# Fitting a minibinder to a transglutaminase-like domain

How does a small protein grip a surface that mixes acids, bases, hydrophobic side chains and exposed backbone? Each polar group it buries gives up water and needs a partner in return. Here that surface belongs to a transglutaminase-like domain-containing protein from Bacillales.

Target sequence: MKASQSVIDIWKRFDDFPMETLTKAWYSQIASVNKQRTVDLMKLHREEYGTSGNCFDLAIWLINEFRENKLQAYAVFTPHFHVAVVVIDDEGYKYLCDLGDQWVQPILIDREHEEYTEEFVEGFFPGAQIKLTTQLENLIVTYRRPSGKESNQSFNLTPVSDSELIAAGEKTQRNITSPLVEKRLFMDDQVGHWEFDNYKSFISRNTGREIEDQLSGIEEWANRISRVSGINEAVVLRALEVYSR

Starting minibinder, 68 residues: MSAIFRLYRELRQALFDLGVDSAEMRRLGFAPDVFDVEEIRRLVRRARARHPDFGGRLLRIFDAFERQ

This is the structural model for those sequences.
């Protein structure tokens, strides 16, 4: 179920990237129009401010990295405002790359590969097992937590055009609804997941979830988010101020 | 920020208090990056139909959406 090395080498460039809605809030205060950032601009912002992006920003960026390394890649949508990337490796096999949902690694989705299984597997999503079910043009991803709780996500495997992807990404830059930061935590024995969602935070591990202490103000939250995500603290604070308006 | 965006954030917070994390919210259709107000209305109607066992807080939030 693991991707080929050519796919993994590119995916791992994003190991330190959070998925976050803070950059768009901050950027909305310094840009004259709410346009989708180009990959070059996203790279410049990350170099200067440690910013990342939302699931659409990350999909656009990841597709660019795959294509610059001569791998075909395209976006796929869910019916619920989520996007992932499908990449085709140098042997012609397809992998689902869900950076926006903070997966540990890409997963094989090509049924003709001998390693393809529709059994539950570990090591692809922090704190959950993954099962794939293929139904014609849809891929159903089942997430199972240690508690036995399950949830599903359906991807339409029809390739999304670049223009559709950019248009969808641009729409998400116009609306500021929730301050969210998600970060994979690469630990010695597992990959955990840290989450900040509207002034609450927790860490997910293989042993369950640990709710973190409430902080007393926006400045303390900006410090905590900056330390975990690597986003410049002043940029975090500005973004949180926009959400508080 | 429009009243409907504030109600949407309140809805997500109520789900979080019930133990639904952001990834699960996304799978239920309550993503942090909705496209516009009409998408929020469609989303809320679908979610109400799928999750009728929500507590009284969520029922009041759903009713407030219908008034928007």
């Amino acid at each position: 179920m693991k991707a080929s090395q050519s796919v993994i080498d590119i995916w791992k460039r994003f190991d330190d990237f959070p998925m976050e809605t803070l950059t768009k809030a901050w950027y909305s205060q310094i840009a004259s129009v709410n346009k989708q950032r180009t990959v070059d601009l996203m790279k410049l912002h990350r170099e200067e401010y440690g910013t990342s992006g939302n699931c659409f920003d990350l999909a656009i960026w990841l597709i660019n990295e795959f294509r610059e390394n001569k791998l075909q890649a395209y976006a796929v949508f869910t019916p619920h405002f989520h996007v992932a990337v499908v990449v085709i490796d140098d042997e012609g096999y397809k992998y689902l790359c869900d950076l926006g949902d903070q997966w540990v690694q890409p997963i094989l989705i090509d049924r003709e590969h001998e390693e393809y299984t529709e059994e539950f597997v570990e090591g692809f999503f922090p704190g959950a097992q993954i099962k794939l079910t293929t139904q014609l043009e849809n891929l159903i991803v089942t997430y199972r937590r240690p508690s036995g709780k399950e949830s599903n996500q359906s991807f339409n495997l029809t390739p999304v055009s670049d223009s559709e992807l950019i248009a969808a990404g641009e729409k998400t830059q116009r609306n500021i609804t929730s301050p969210l930061v998600e970060k994979r935590l690469f630990m010695d024995d597992q990959v955990g997941h840290w989450e900040f969602d509207n002034y609450k935070s927790f860490i997910s591990r293989n042993t369950g979830r640990e709710i973190e202490d409430q902080l007393s103000g926006i400045e303390e939250w900006a410090n905590r988010i900056s330390r975990v995500s690597g986003i410049n603290e002043a940029v975090v604070l500005r973004a949180l101020e926009v959400y508080s308006r | 920020m429009s009243a409907i965006f504030r109600l949407y954030r309140e809805l997500r917070q109520a789900l979080f208090d019930l133990g639904v994390d952001s990834a699960e919210m996304r799978r239920l259709g309550f993503a942090p990056d909705v496209f516009d107000v009409e998408e929020i209305r469609r989303l809320v109607r679908r979610a109400r139909a799928r999750h009728p066992d929500f507590g009284g807080r969520l029922l009041r939030i759903f009713d407030a959406f219908e008034r928007q």

Every structure and every effect on binding described here is computed, and none is measured. Each round mutates the template, our best design so far, and only an improvement replaces it.

## G29W

Binder G29, in a loop, grazes target H80 and F81. If we can afford only mutations that improve predicted binding, does G29W qualify?

It doesn't; predicted binding falls sharply. The variant cannot be placed reliably on the target. Perhaps the loop needs glycine's flexibility or lacks room for tryptophan.

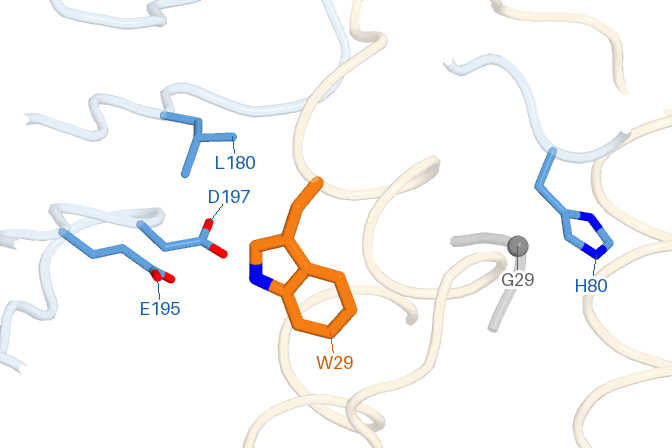
G29W laid onto the template's pose, with the old residue gray, the new one orange, and target H80, L180, E195 and D197 blue. These views use one predicted model apiece and draw its polar contacts as dashes; some don't hold up in repeat predictions, and the text doesn't count them.

## R26P and E39W

Binder R26, in helix 2, forms salt bridges with target D101 and E182 and lies against H82. In helix 3, binder E39 meets target F81. Do R26P and E39W strengthen or weaken the modelled complex?

They weaken it greatly, leaving no trustworthy pose. Proline removes the charge and may break the helix, though either mutation could be responsible.

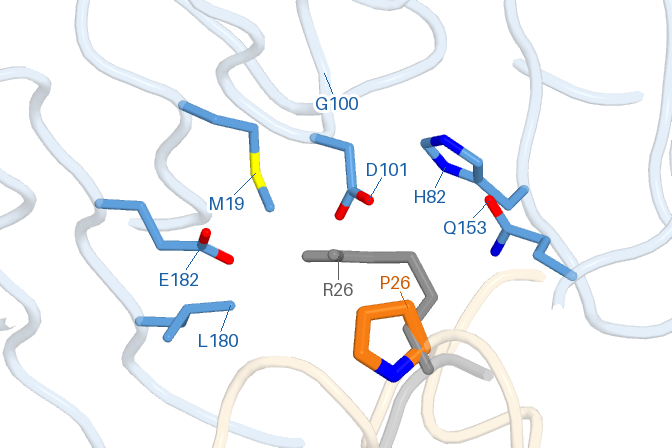
R26P laid onto the template's pose, near target H82, D101 and E182.

## S22A

Binder S22, in helix 2, touches target L180 and hydrogen-bonds to E182 and E195. What verdict would you give S22A?

Favourable; predicted binding rises, and S22A enters the template. Alanine rests against target L180 and E195 and keeps a backbone hydrogen bond to E195. The hydroxyl's bonds may not have repaid the cost of shedding water.

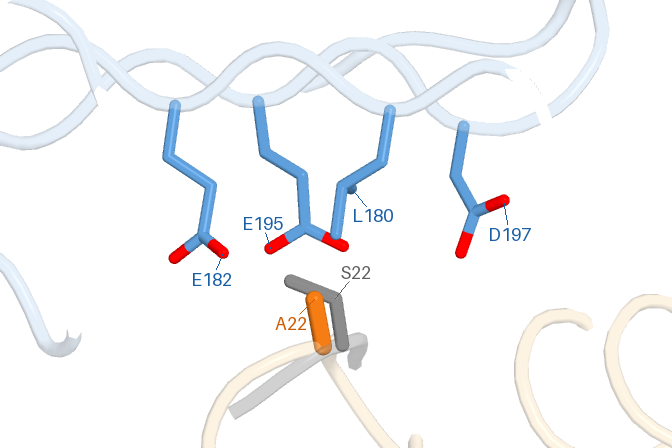
S22A beside target L180, E182 and E195.

## P32K

The binder's loop residue P32 nestles against target T21, S178 and L180. True or false: P32K would outperform the template?

False; it is predicted to bind far worse, with no dependable placement. This spot probably suits a compact, rigid ring better than a long, charged chain.

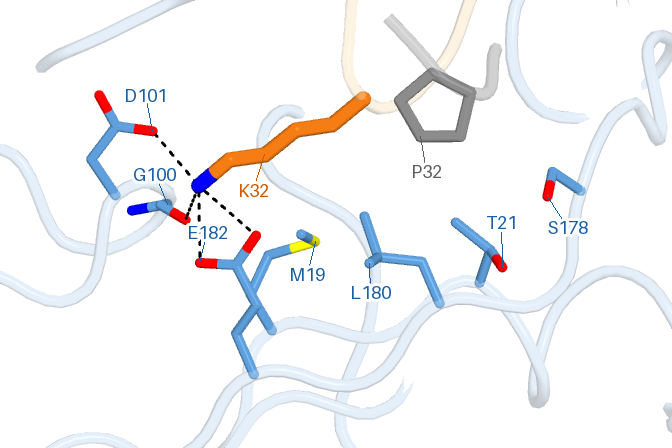
P32K near target T21, S178 and L180.

## Q13F and A31Y

Binder Q13, in helix 1, leans on target K200, while the binder's loop residue A31 has no steady partner. Do Q13F and A31Y earn a place in our budget?

They don't; predicted binding drops steeply, and the pose is uncertain. Either new ring might crowd the interface.

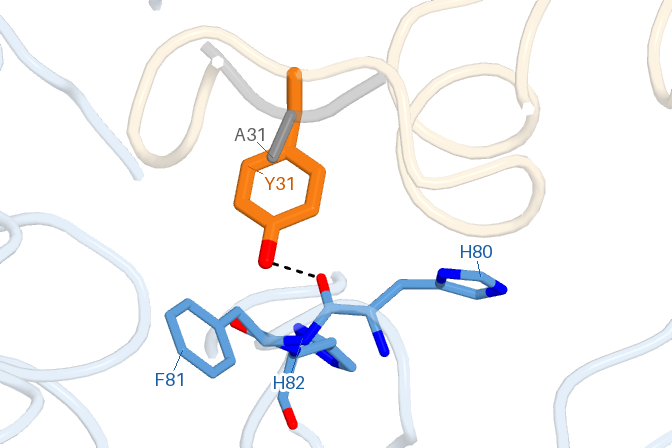
A31Y near target H80, F81 and H82.

## E24D

Binder E24, in helix 2, pairs with target K149 and touches S151. Does E24D strengthen or weaken the modelled complex?

It does neither, so E24 stays. Aspartate pairs with target R145 instead and hydrogen-bonds to S151, apparently an even exchange.

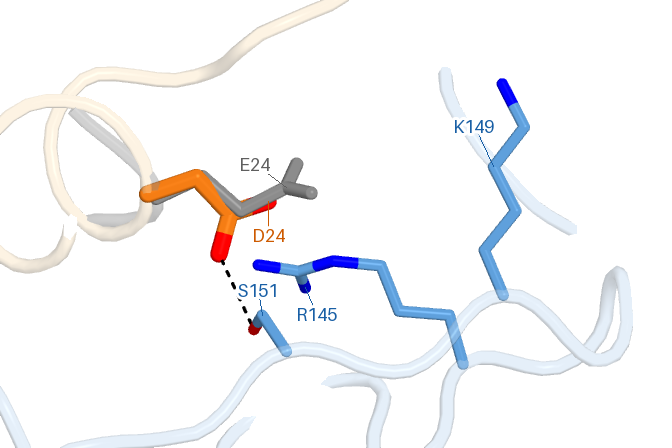
E24D among target R145, K149 and S151.

## F5Y and F16D

In the binder's helix 1, F5 skims target T177, and F16 lies against target K200 and F202. What is your verdict on F5Y with F16D?

Strongly unfavourable; predicted binding plunges, and no reliable pose emerges. Replacing aromatic packing with a charge is a plausible cause, but F16D is not tested alone.

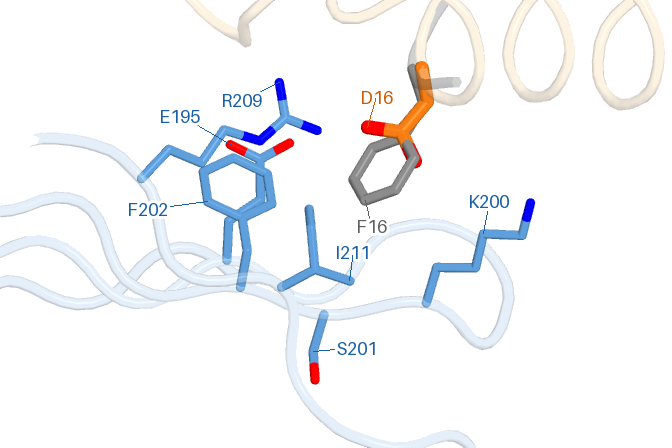
F16D laid onto the template's pose, near target K200 and F202.

## E24Q and L28A

In helix 2, binder E24 still pairs with target K149, and binder L28 brushes target H80. True or false: E24Q with L28A would beat the template?

False; the pair is predicted to underperform. Binder Q24 hydrogen-bonds to target R209, while A28 stays marginal. Since aspartate is tolerated at 24, the lost charge may matter, although L28A could contribute.

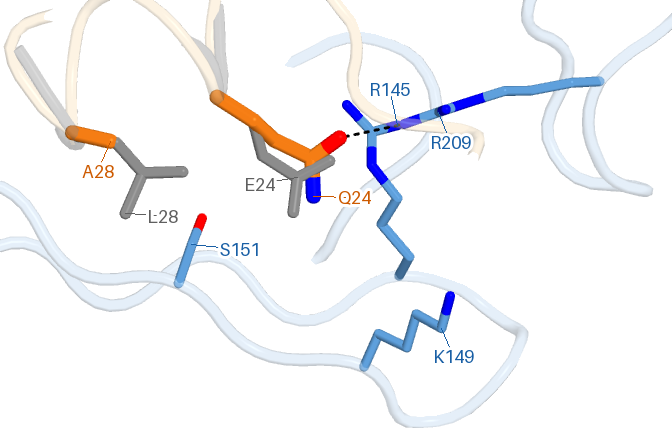
E24Q and L28A, with target R145, K149, S151 and R209.

## R27S

Binder R27, in helix 2, forms a salt bridge with target D101, hydrogen-bonds to S151 and touches Y143, N152 and Q153. Is R27S worth paying for?

It is; predicted binding goes up, and the template takes R27S. Serine trades those contacts for a hydrogen bond to the target's N152 backbone. Arginine may have cost more to bury and immobilize than its contacts returned.

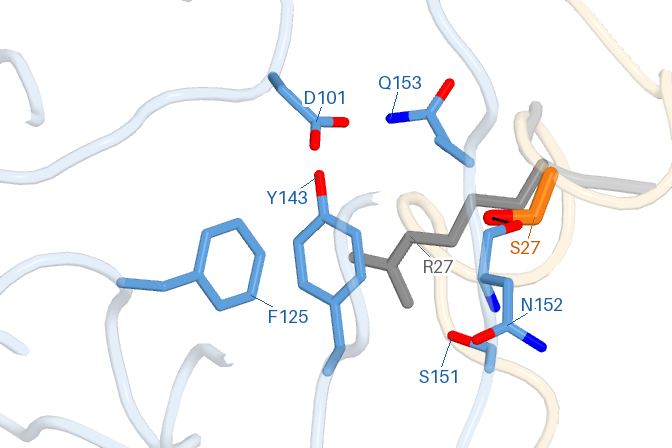
R27S beside target D101, S151, N152 and Q153.

## S27F

Binder S27 now holds the backbone of target N152. Does S27F tighten or loosen the modelled complex?

It loosens it severely, and no convincing arrangement remains. Phenylalanine cannot make that hydrogen bond and is probably too bulky.

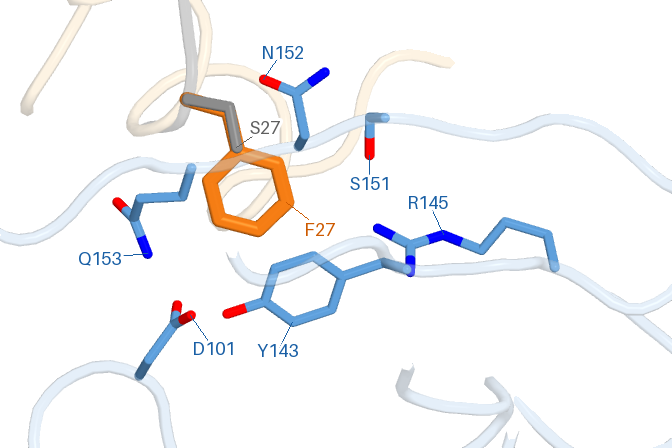
S27F near target Y143, N152 and Q153.

## R46A

Binder R46, in helix 3, only just reaches target H80. How would you judge R46A?

Neutral; predicted binding is flat, and R46 stays. Alanine makes no lasting contact, which suggests that this position contributes little.

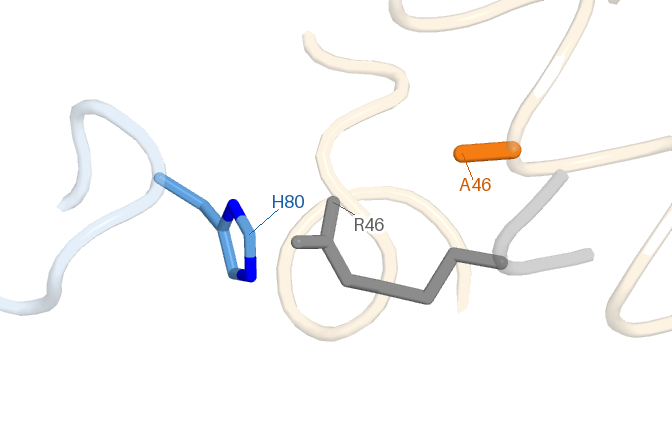
R46A near target H80.

## R26Y

Binder R26 bridges target D101 and E182 while touching H82. True or false: R26Y would outdo the template?

False; it is expected to bind less well. Tyrosine keeps the H82 contact but loses both salt bridges, so these acids appear to need a positive partner.

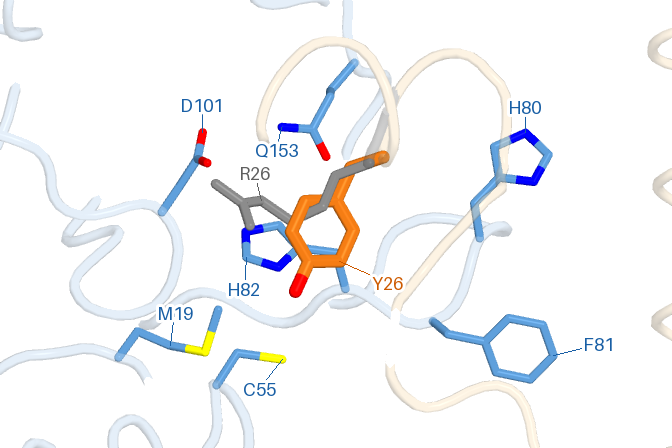
R26Y beside target H82 and D101.

## R9Q

From helix 1, binder R9 hydrogen-bonds to the backbones of target T177 and Y243. Does R9Q qualify for our budget?

It doesn't; predicted binding goes down. Glutamine keeps the T177 bond and adds one to target S178 but loses Y243, and several contacts elsewhere disappear. Arginine's longer reach probably matters.

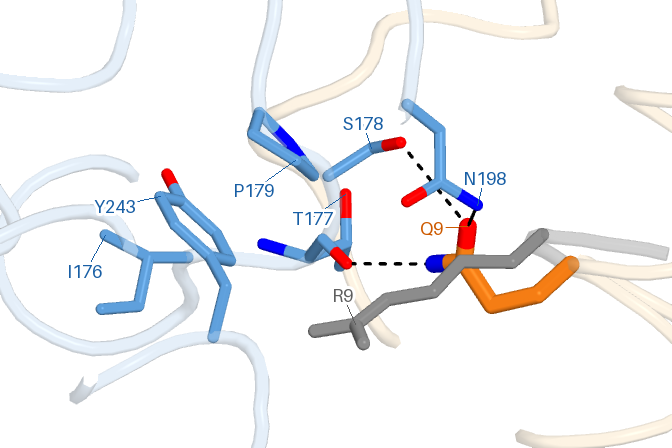
R9Q among target T177, S178 and Y243.

## A23K and D33S

Binder A23, in helix 2, sits against target F125. The binder's loop residue D33 lightly contacts target N54, T172, N175 and T177. Do A23K and D33S strengthen or weaken the modelled complex?

They weaken it drastically, leaving the pose unresolved. Lysine may not fit where alanine does, but its effect cannot be separated from that of D33S.

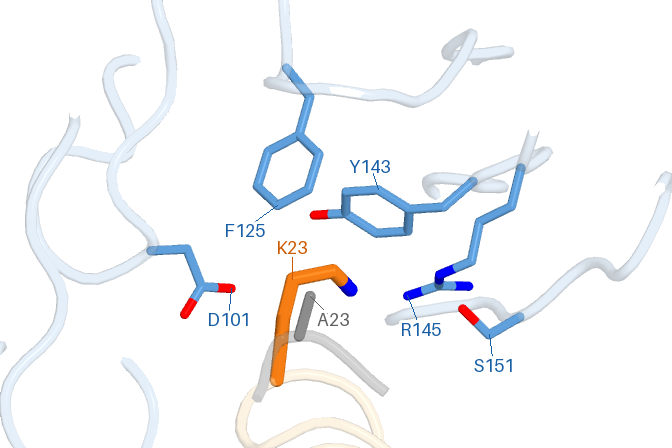
A23K near target F125, Y143 and R145.

## A22Y and R46Y

Binder A22 touches target E182 and bonds through its own backbone to target E195; binder R46 grazes target H80. What verdict do A22Y and R46Y deserve?

Very unfavourable; predicted binding collapses, with no credible pose. Crowding at the closely packed position 22 seems likely, though tyrosine at 46 may also hurt.

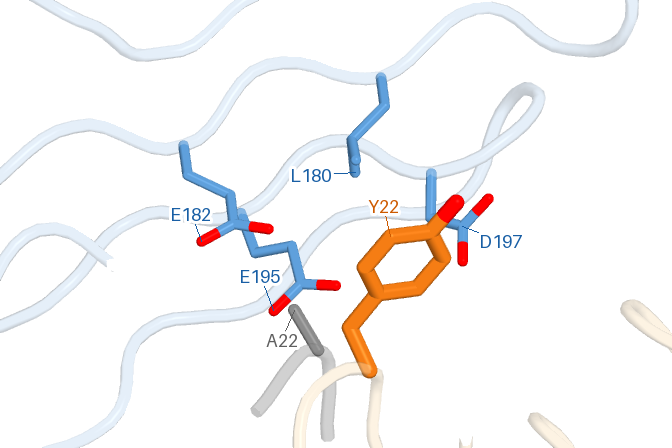
A22Y near target L180, E182 and E195.

## Q13S

In the current template, binder Q13 hydrogen-bonds to the target's D197 backbone and to K200, against which it also lies. True or false: Q13S would outperform the template?

True; it is predicted to bind better and is carried forward. Serine keeps only the K200 hydrogen bond, while contacts shift elsewhere. A shorter chain may be cheaper to hold still, but the contacts alone don't explain the gain.

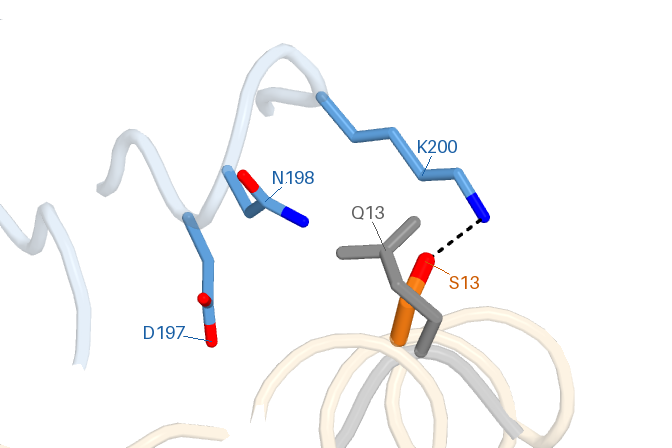
Q13S beside target D197, N198 and K200.

## S27A

Binder S27 still bonds to the target's N152 backbone. Does S27A merit the expense?

It doesn't; predicted binding declines. Alanine touches target Q153 but loses the hydrogen bond, suggesting that serine's hydroxyl matters as well as its size.

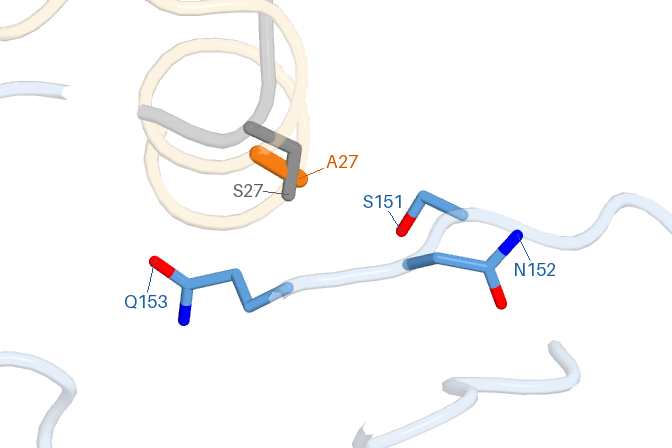
S27A beside target N152 and Q153.

## F5Q and F35N

Binder F5 now rests on target I176 and T177, and the binder's loop residue F35 also meets T177. What is your verdict on F5Q with F35N?

Highly favourable; predicted binding rises sharply, and both join the template. Binder Q5 hydrogen-bonds to the target's I176 backbone and touches T177, while binder N35 bonds to target N175. Binder M1 also gains a backbone bond with target R245. This target loop seems to prefer amides to rings, though neither mutation can take the credit alone.

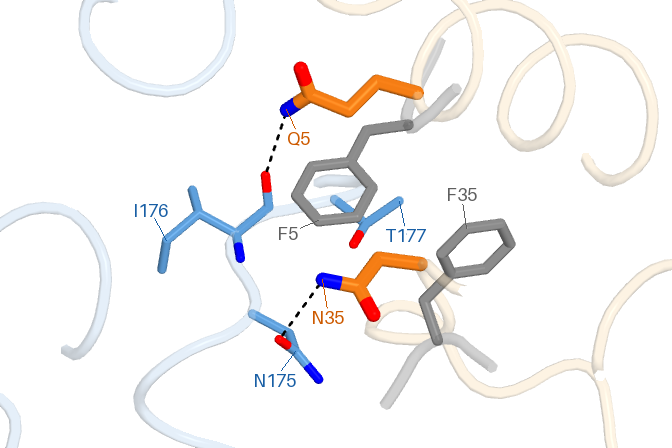
F5Q and F35N along target N175, I176 and T177.

## What this target wants

The best design carries F5Q, Q13S, S22A, R27S and F35N. It is predicted to bind far better than the start, with a confidently modelled interface.

Final sequence: MSAIQRLYRELRSALFDLGVDAAEMRSLGFAPDVNDVEEIRRLVRRARARHPDFGGRLLRIFDAFERQ

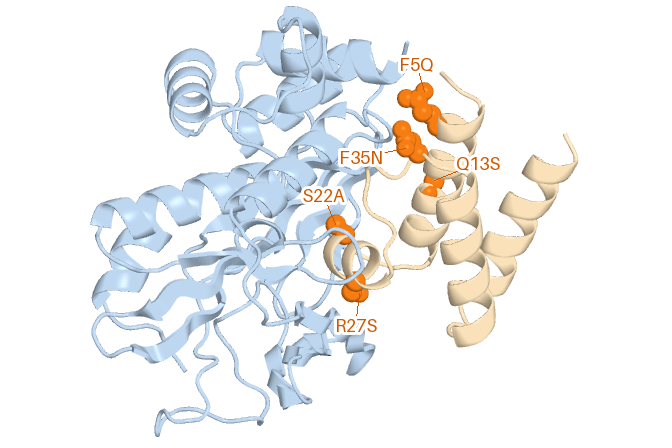
The final complex, with the target pale blue, the binder pale orange and side chains that differ from the start as orange spheres.

So what do the predictions favour? They favour binder arginine at 26, facing target D101 and E182, and at 9, spanning the backbones of target T177 and Y243. At 24, either acid finds a basic partner.

They also favour compact binder residues: alanine at 22 and proline at 32 against target L180, serine at 27 for the target's N152 backbone, and serine at 13 for target K200. Along the target's N175–T177 loop, they prefer glutamine at 5 together with asparagine at 35. Binder G29 is worth keeping, as are F16 and A23, although the evidence for those two comes only from paired mutations.

Finally, the predictions argue against removing the charge at 26, shortening the side chain at 9, or placing lysine at 32. Above all, they discourage new aromatic bulk, most clearly at 27 and 29: every variant that introduces an aromatic residue is predicted to bind worse than its template.